The starting design is an 84-residue helical minibinder with no reliably predicted position on its target, CRISPR-associated endoribonuclease Cas2 1 from Pyrobaculum aerophilum. Every structure and binding outcome here comes from prediction, and none has been measured.

Target sequence: MIWLAVYDIEDDGERAKASAILQAWGFVRVQRSFYVGRMPRGKAADLLKILQRHVKSGHIALIPITDELLAKALELGRPPYAPLKPPKYAQIYVV

Starting binder: SRARRAKQMAFALHQYISDNAGKFSKEDREEFEKIFQKFKKIEEMSEKENDALLSELRDYAKRVGKRNKEFYVFYEAAAHHFLN

A model of the two together, with the target as the first chain:
């Protein structure tokens, strides 16, 4: 299952922690506060619990999407980090 | 296997350090590279050697984490993800 992770966090320290946690759990950065990852729902729920411990203010959403729907995304311009496309399951983690 | 997941964790850390190289000293990056080379072969090591290597990585993360708190949060989250 693919997850869109989006957040709006004003505190610089909490925002940096959210970014670090998402990346540690395999999320790919597309925009400053917009990430894409692939994991089972149970793992996404665990991730949200961890984020809750480090982020006391602001908003975080994990939004499920299919590969097909994400591939059909309409875009203007180029994303500043990684492309907005279905993440491969852990090329870094296939060893 | 536990060794395979530990190897995956080391690759995640390697990618993070590469993507954020400007936030690490040259010395800290070079030290990590030496540890990372050992993790590439962790599946060929004994359980005792695996534990020693994981401790070496944890000690590295604690030392570097004093200078880079965001890295330590990444390390703890990665350890939780891969080793649990």
């Amino acid at each position: 299952m693919i997850w869109l992770a989006v957040y709006d966090i004003e505190d610089d320290g909490e925002r940096a922690k959210a970014s670090a946690i998402l990346q540690a759990w395999g999320f790919v950065r597309v925009q400053r506060s917009f990430y894409v990852g692939r994991m089972p729902r149970g793992k996404a729920a665990d991730l949200l619990k961890i984020l809750q411990r480090h982020v006391k203010s602001g908003h975080i959403a994990l939004i499920p999407i299919t590969d097909e729907l994400l591939a059909k995304a309409l875009e203007l311009g180029r994303p500043p980090y990684a492309p907005l496309k279905p993440p491969k399951y852990a090329q870094i983690y296939v060893v | 296997s536990r060794a395979r997941r530990a190897k995956q964790m080391a690759f995640a850390l390697h990618q993070y350090i590469s993507d954020n190289a400007g936030k690490f000293s040259k010395e800290d990056r070079e030290e990590f590279e030496k540890i990372f080379q050992k993790f590439k072969k962790i599946e060929e090591m004994s359980e005792k050697e695996n534990d020693a290597l994981l401790s070496e990585l944890r000690d590295y993360a604690k030392r570097v984490g004093k200078r880079n708190k965001e890295f330590y949060v990444f390390y703890e989250a990665a350890a939780h993800h891969f080793l649990n």

Each variant is compared with the parent sequence, the best design up to that point. All substitutions are in the binder.

## Variant 1: A12I/Q15F

What do two larger, hydrophobic side chains in helix 1 do?

Result: A12I/Q15F is expected to be a weaker binder. Neither it nor its parent has a dependable placement, so contacts cannot explain why.

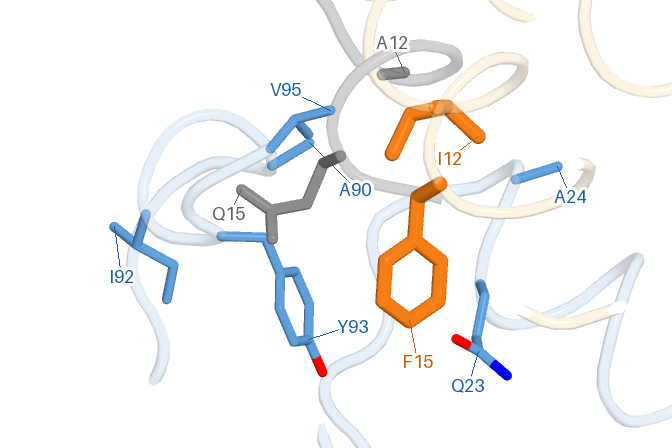
A12I/Q15F near target Ile92, Tyr93 and Val95, with old side chains gray, new ones orange and target residues blue. These views use one predicted model apiece and draw its polar contacts as dashes; the text goes by what most predictions agree on, which may be fewer bonds.

## Variant 2: F74L

Can leucine replace an aromatic ring in helix 4?

Result: F74L is expected to give a weaker binder. Its position on the target remains uncertain, leaving the cause open.

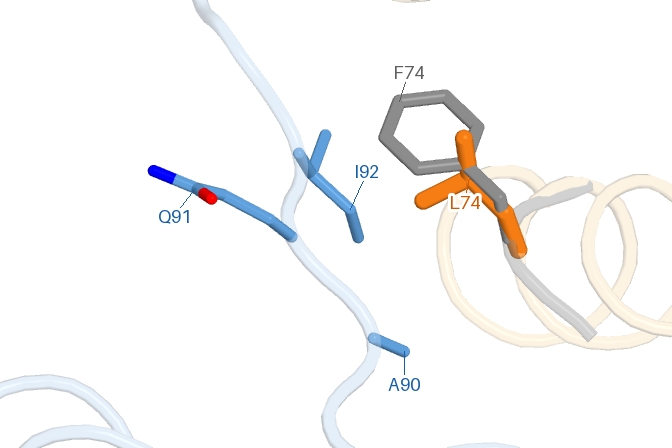
F74L near target Ala90, Gln91 and Ile92, with the parent laid onto the variant's pose.

## Variant 3: H80D

How does a negative charge fare near the end of helix 4?

Result: With H80D, the expectation is a weaker binder. There is still no trustworthy interface to interpret.

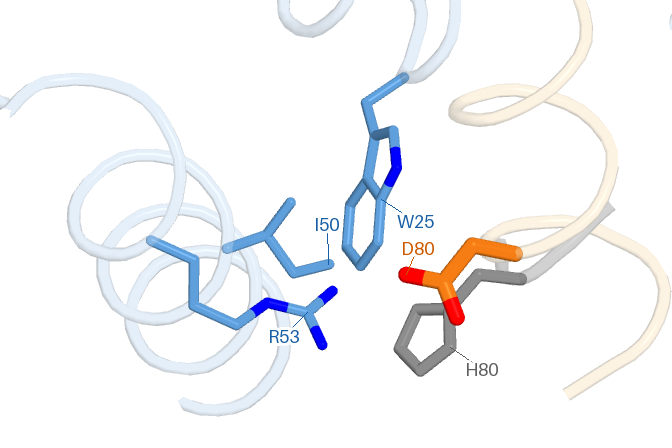
H80D beside target Trp25, Ile50 and Arg53.

## Variant 4: A78F/F82Y

What if helix 4 gains a ring and a hydroxyl group?

Result: A78F/F82Y is expected to be a weaker binder. It too lacks a clear placement, and the starting design remains the parent sequence.

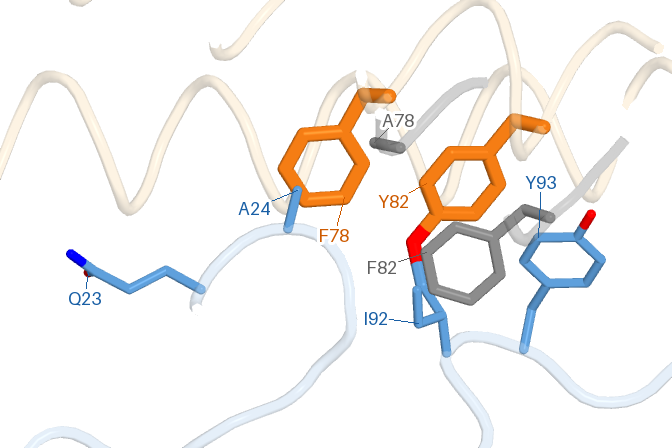
A78F/F82Y with target Gln23, Ala24, Ile92 and Tyr93.

## Variant 5: H81N

What happens when the binder's His81, in helix 4, becomes a small amide?

Result: H81N is expected to be a stronger binder, and it becomes the parent sequence. The design now has a well-defined position. Its Asn81 rests against target Trp25 and hydrogen bonds to the target's Lys43 and Ala24 backbone. An amide can donate and accept hydrogen bonds at once, which probably suits these two partners.

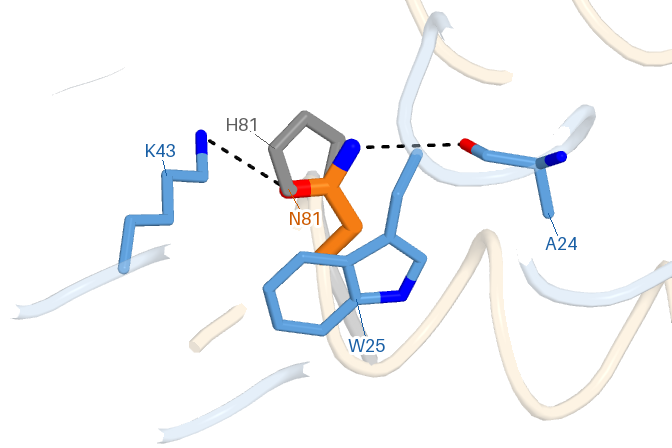
H81N among target Ala24, Trp25 and Lys43.

## Variant 6: H80Y/N81K

How do tyrosine and lysine suit this end of helix 4?

Result: A much weaker binder is expected from H80Y/N81K. In the parent, His80 touches target Trp25 and Ile50 while Asn81 supplies hydrogen bonds, but the variant has no settled position. The new lysine may be repelled by target Lys43, though tyrosine's bulk could also matter.

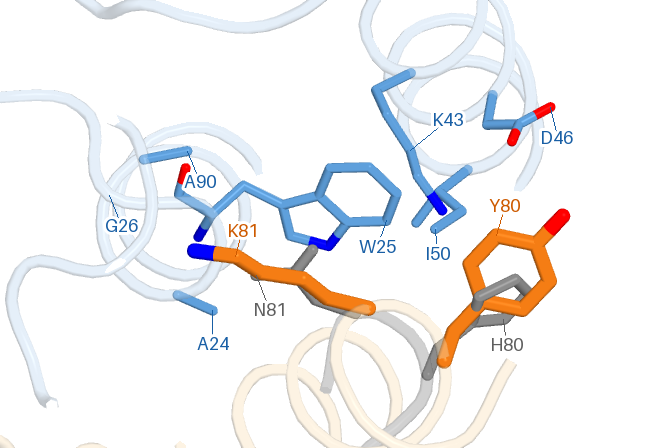
H80Y/N81K near target Trp25, Lys43 and Ile50.

## Variant 7: A77G

Does one methyl group in the middle of helix 4 matter?

Result: A77G is expected to be a much weaker binder. The binder's Ala77 nestles against target Ile21, and its backbone hydrogen bonds to target Trp25. With glycine the placement becomes unreliable, plausibly because it removes that packing and loosens the helix.

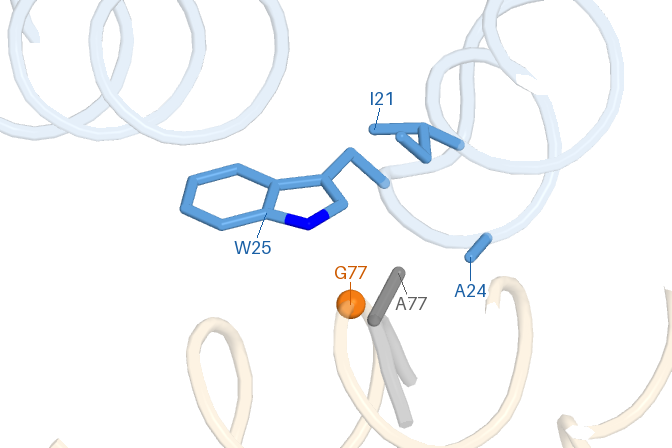
A77G beside target Ile21, Ala24 and Trp25.

## Variant 8: I17V/V73I

What comes of trimming a side chain in helix 1 and extending one in helix 4?

Result: I17V/V73I is expected to be a weaker binder. Binder position 17 has no consistent target contact in either form, and position 73 meets target Lys17 and Ile21 in both. The contacts do not explain the decline.

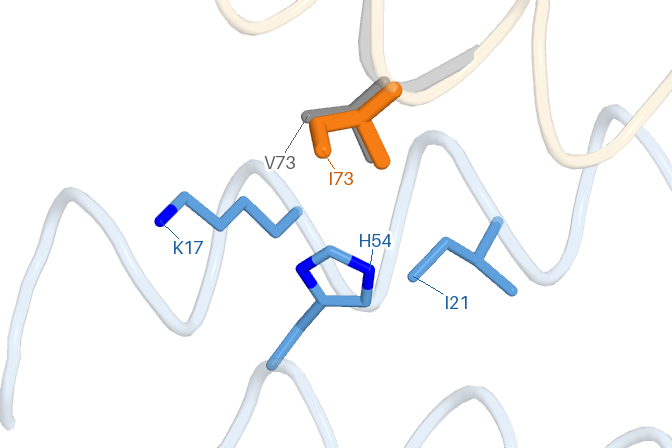
V73I with target Lys17, Ile21 and His54.

## Variant 9: V73D

What does an acid do at binder position 73, next to target Lys17?

Result: The expectation for V73D is a much weaker binder. Valine lies against target Lys17 and Ile21, whereas aspartate leaves the design without a dependable position. Burying a charge against isoleucine probably costs more than the nearby lysine can repay.

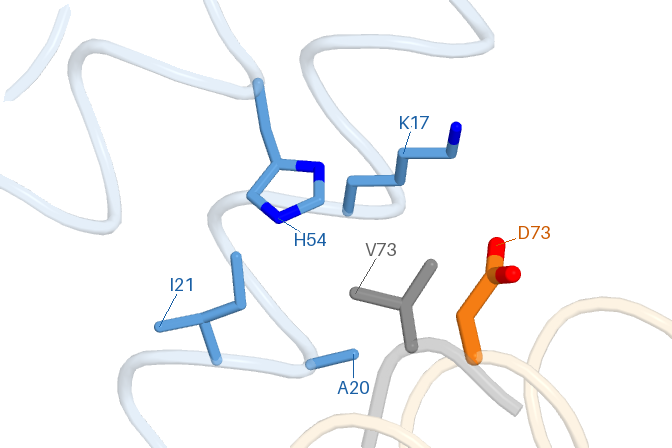
V73D near target Lys17, Ala20, Ile21 and His54.

## Variant 10: F74L/A77W

What if helix 4 loses one aromatic side chain and gains another a turn later?

Result: F74L/A77W is expected to be a much weaker binder. The parent's Phe74 covers target Ala20, Gln23 and Ala24, and its Ala77 sits against Ile21. The variant cannot be placed reliably. Crowding by tryptophan is a plausible cause, although F74L was also unfavorable in the starting design.

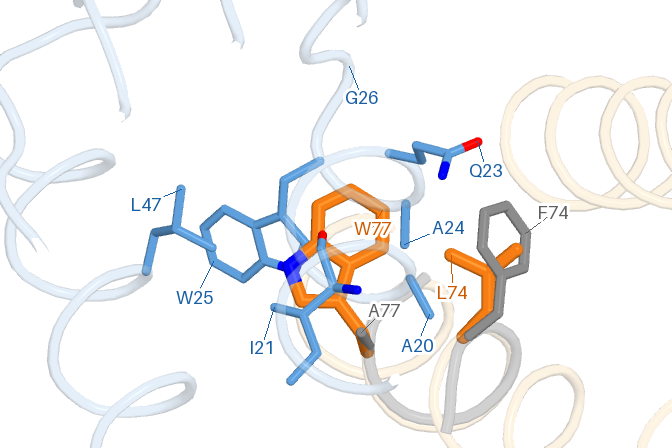
F74L/A77W laid onto the parent's pose, near target Ala20, Ile21, Ala24 and Trp25.

## Variant 11: A77L/N81W

How do larger hydrophobic groups fare around target Trp25?

Result: A77L/N81W is expected to give a much weaker binder. No clear interface remains. Leucine may overfill alanine's place beside target Ile21, and tryptophan cannot reproduce asparagine's paired hydrogen bonds, but the two effects are not separated.

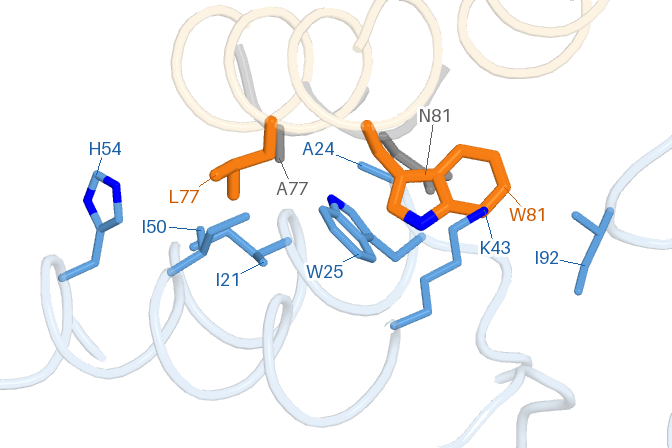
A77L/N81W laid onto the parent's pose, near target Ile21, Trp25 and Lys43.

## Variant 12: Y16W/N81H

What happens when helix 1 gains tryptophan and binder position 81 returns to histidine?

Result: Y16W/N81H is expected to be a comparable binder and is not carried forward. Binder His81 keeps the contact with target Trp25 but loses both hydrogen bonds. Meanwhile, Trp16 leans on target Gln23, which Tyr16 only grazes. This variant differs from the starting design by Y16W alone, suggesting that tryptophan offsets the loss of asparagine.

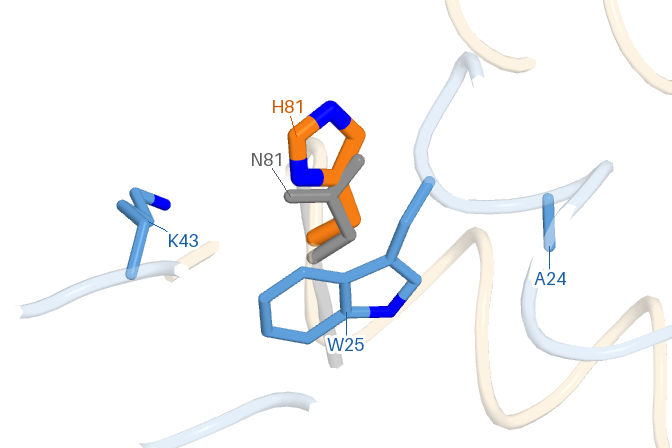
N81H beside target Ala24, Trp25 and Lys43.

## Variant 13: L54F/N81R

What do phenylalanine in helix 3 and arginine in helix 4 bring?

Result: A weaker binder is expected from L54F/N81R. Binder position 54 makes no lasting target contact either way. Arg81 retains the contacts with target Ala24 and Trp25 but loses the hydrogen bond to Lys43, a like charge. That may contribute to the decline, which comes despite a new contact between binder Phe11 and target Tyr93.

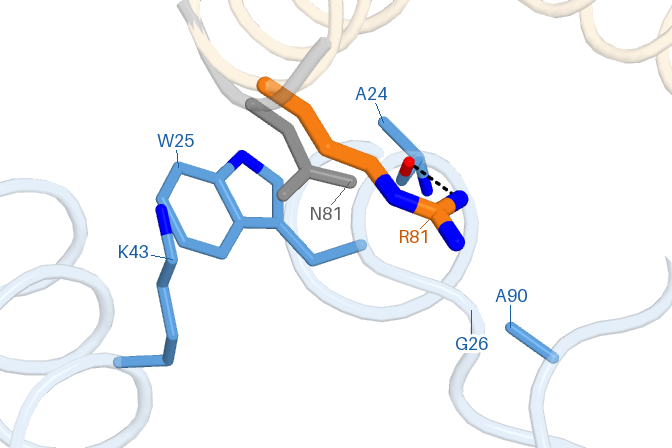
N81R with target Ala24, Trp25 and Lys43.

## Variant 14: F74M/H80V

Can methionine and valine stand in for two rings in helix 4?

Result: F74M/H80V is expected to be about as strong a binder as the parent, which stays in place. Met74 covers the same target residues as phenylalanine, Ala20, Gln23 and Ala24, so a ring seems dispensable there. Val80 keeps target Trp25 but loses Ile50, while binder Tyr16 gains contact with target Ala20.

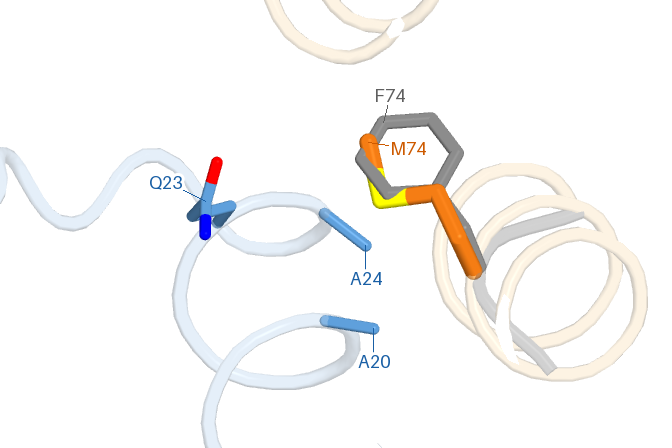
F74M against target Ala20, Gln23 and Ala24.

## Variant 15: K69E/H80L

What follows from reversing a charge early in helix 4 and placing leucine near its end?

Result: K69E/H80L is expected to be a much stronger binder and becomes the parent sequence. Where Lys69 has no regular partner, Glu69 lies against target Lys17 and forms a salt bridge with it. Leu80 gives up histidine's contact with target Trp25 but keeps Ile50. Both charge pairing and a better hydrophobic match could contribute.

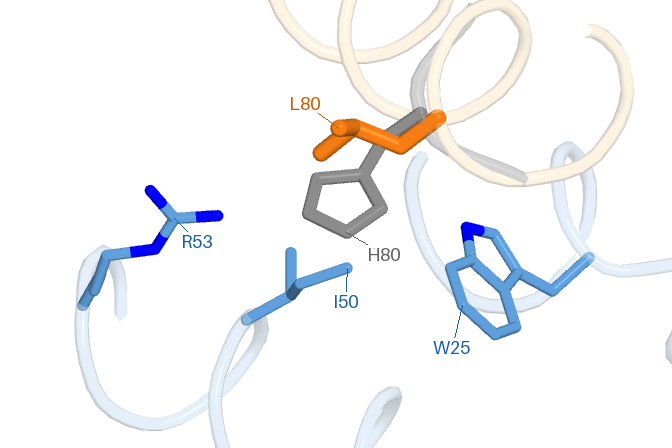
H80L near target Trp25, Ile50 and Arg53.

## Variant 16: Y16W/E70L

How does the helix 1 tryptophan fare when a helix 4 glutamate also becomes leucine?

Result: Y16W/E70L is expected to give a much stronger binder, and both substitutions are carried forward. Glu70 touches only target Ala16, whereas Leu70 spans Ala16, Lys17 and Ala20. Binder Trp16 settles on target Ala20, which tyrosine only brushes. Covering this nonpolar patch probably helps, though neither substitution can take sole credit. Binder Glu69 loses its packing against target Lys17 but keeps the salt bridge.

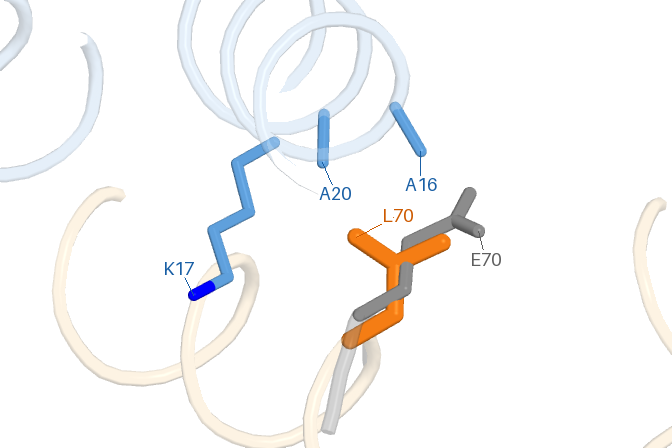
E70L beside target Ala16, Lys17 and Ala20.

## Variant 17: A12E/A77E

What if an alanine in each of helices 1 and 4 becomes glutamate?

Result: A12E/A77E is expected to be a much weaker binder. The parent's Ala12 and Ala77 fit against target Tyr93 and Ile21, respectively, and the variant loses its defined position. Larger, charged groups are probably hard to bury at one or both sites.

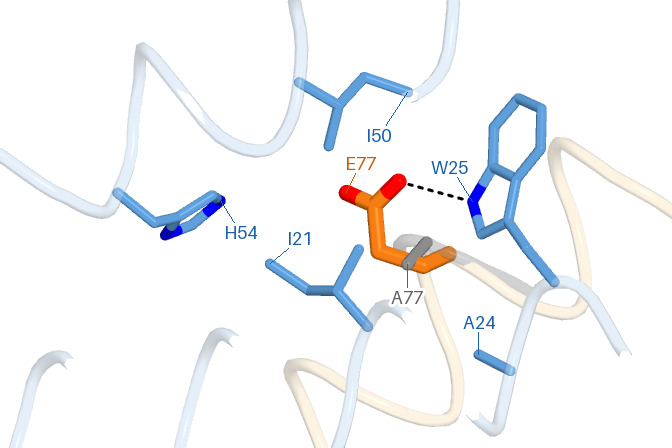
A77E among target Ile21, Trp25, Ile50 and His54.

## Variant 18: N81I

How does a branched hydrocarbon compare with the amide at binder position 81?

Result: With N81I, a much weaker binder is expected. Isoleucine touches target Trp25 and Ile92, and binder Glu69 regains its packing against target Lys17. However, the hydrogen bonds to target Ala24 and Lys43 disappear, and the added packing apparently cannot replace them.

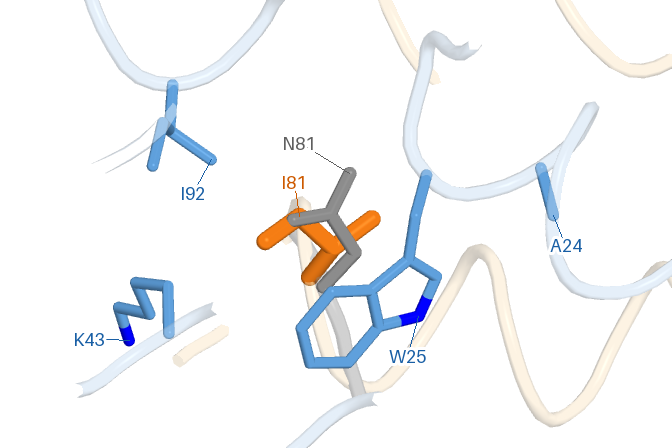
N81I with target Ala24, Trp25, Lys43 and Ile92.

## The final design

The best design is variant 16, which carries Y16W/K69E/E70L/H80L/H81N and is expected to be a much stronger binder than the starting design.

Final binder: SRARRAKQMAFALHQWISDNAGKFSKEDREEFEKIFQKFKKIEEMSEKENDALLSELRDYAKRVGKRNELFYVFYEAAALNFLN

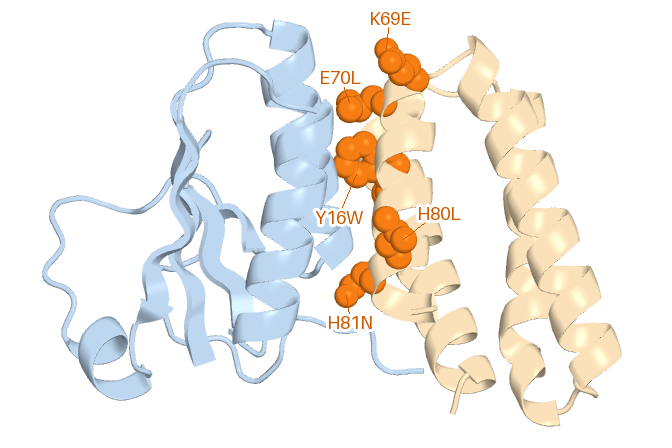
The final complex, with the target pale blue, the binder pale orange and side chains that differ from the start as orange spheres.

## What this target wants

The predictions favor a largely hydrophobic face on binder helix 4, with a polar anchor at each end. Glu69 pairs with target Lys17, while Asn81 hydrogen bonds to the target's Lys43 and Ala24 backbone.

Between them, binder Leu70, Val73 and Phe74 cover the target helix from Ala16 to Ala24, and methionine appears tolerable at 74. Little Ala77 fits against target Ile21 and Trp25, and Leu80 meets target Ile50. Helix 1 widens the interface: Trp16 rests on target Ala20, while Lys7, Phe11, Ala12 and Gln15 line the target loop bearing Tyr93 and Val95.

The predictions disfavor aspartate at binder position 73, glycine at 77 and isoleucine at 81. Larger residues at 77, and tryptophan or positive charges at 81, also look best avoided, although that evidence comes only from paired substitutions.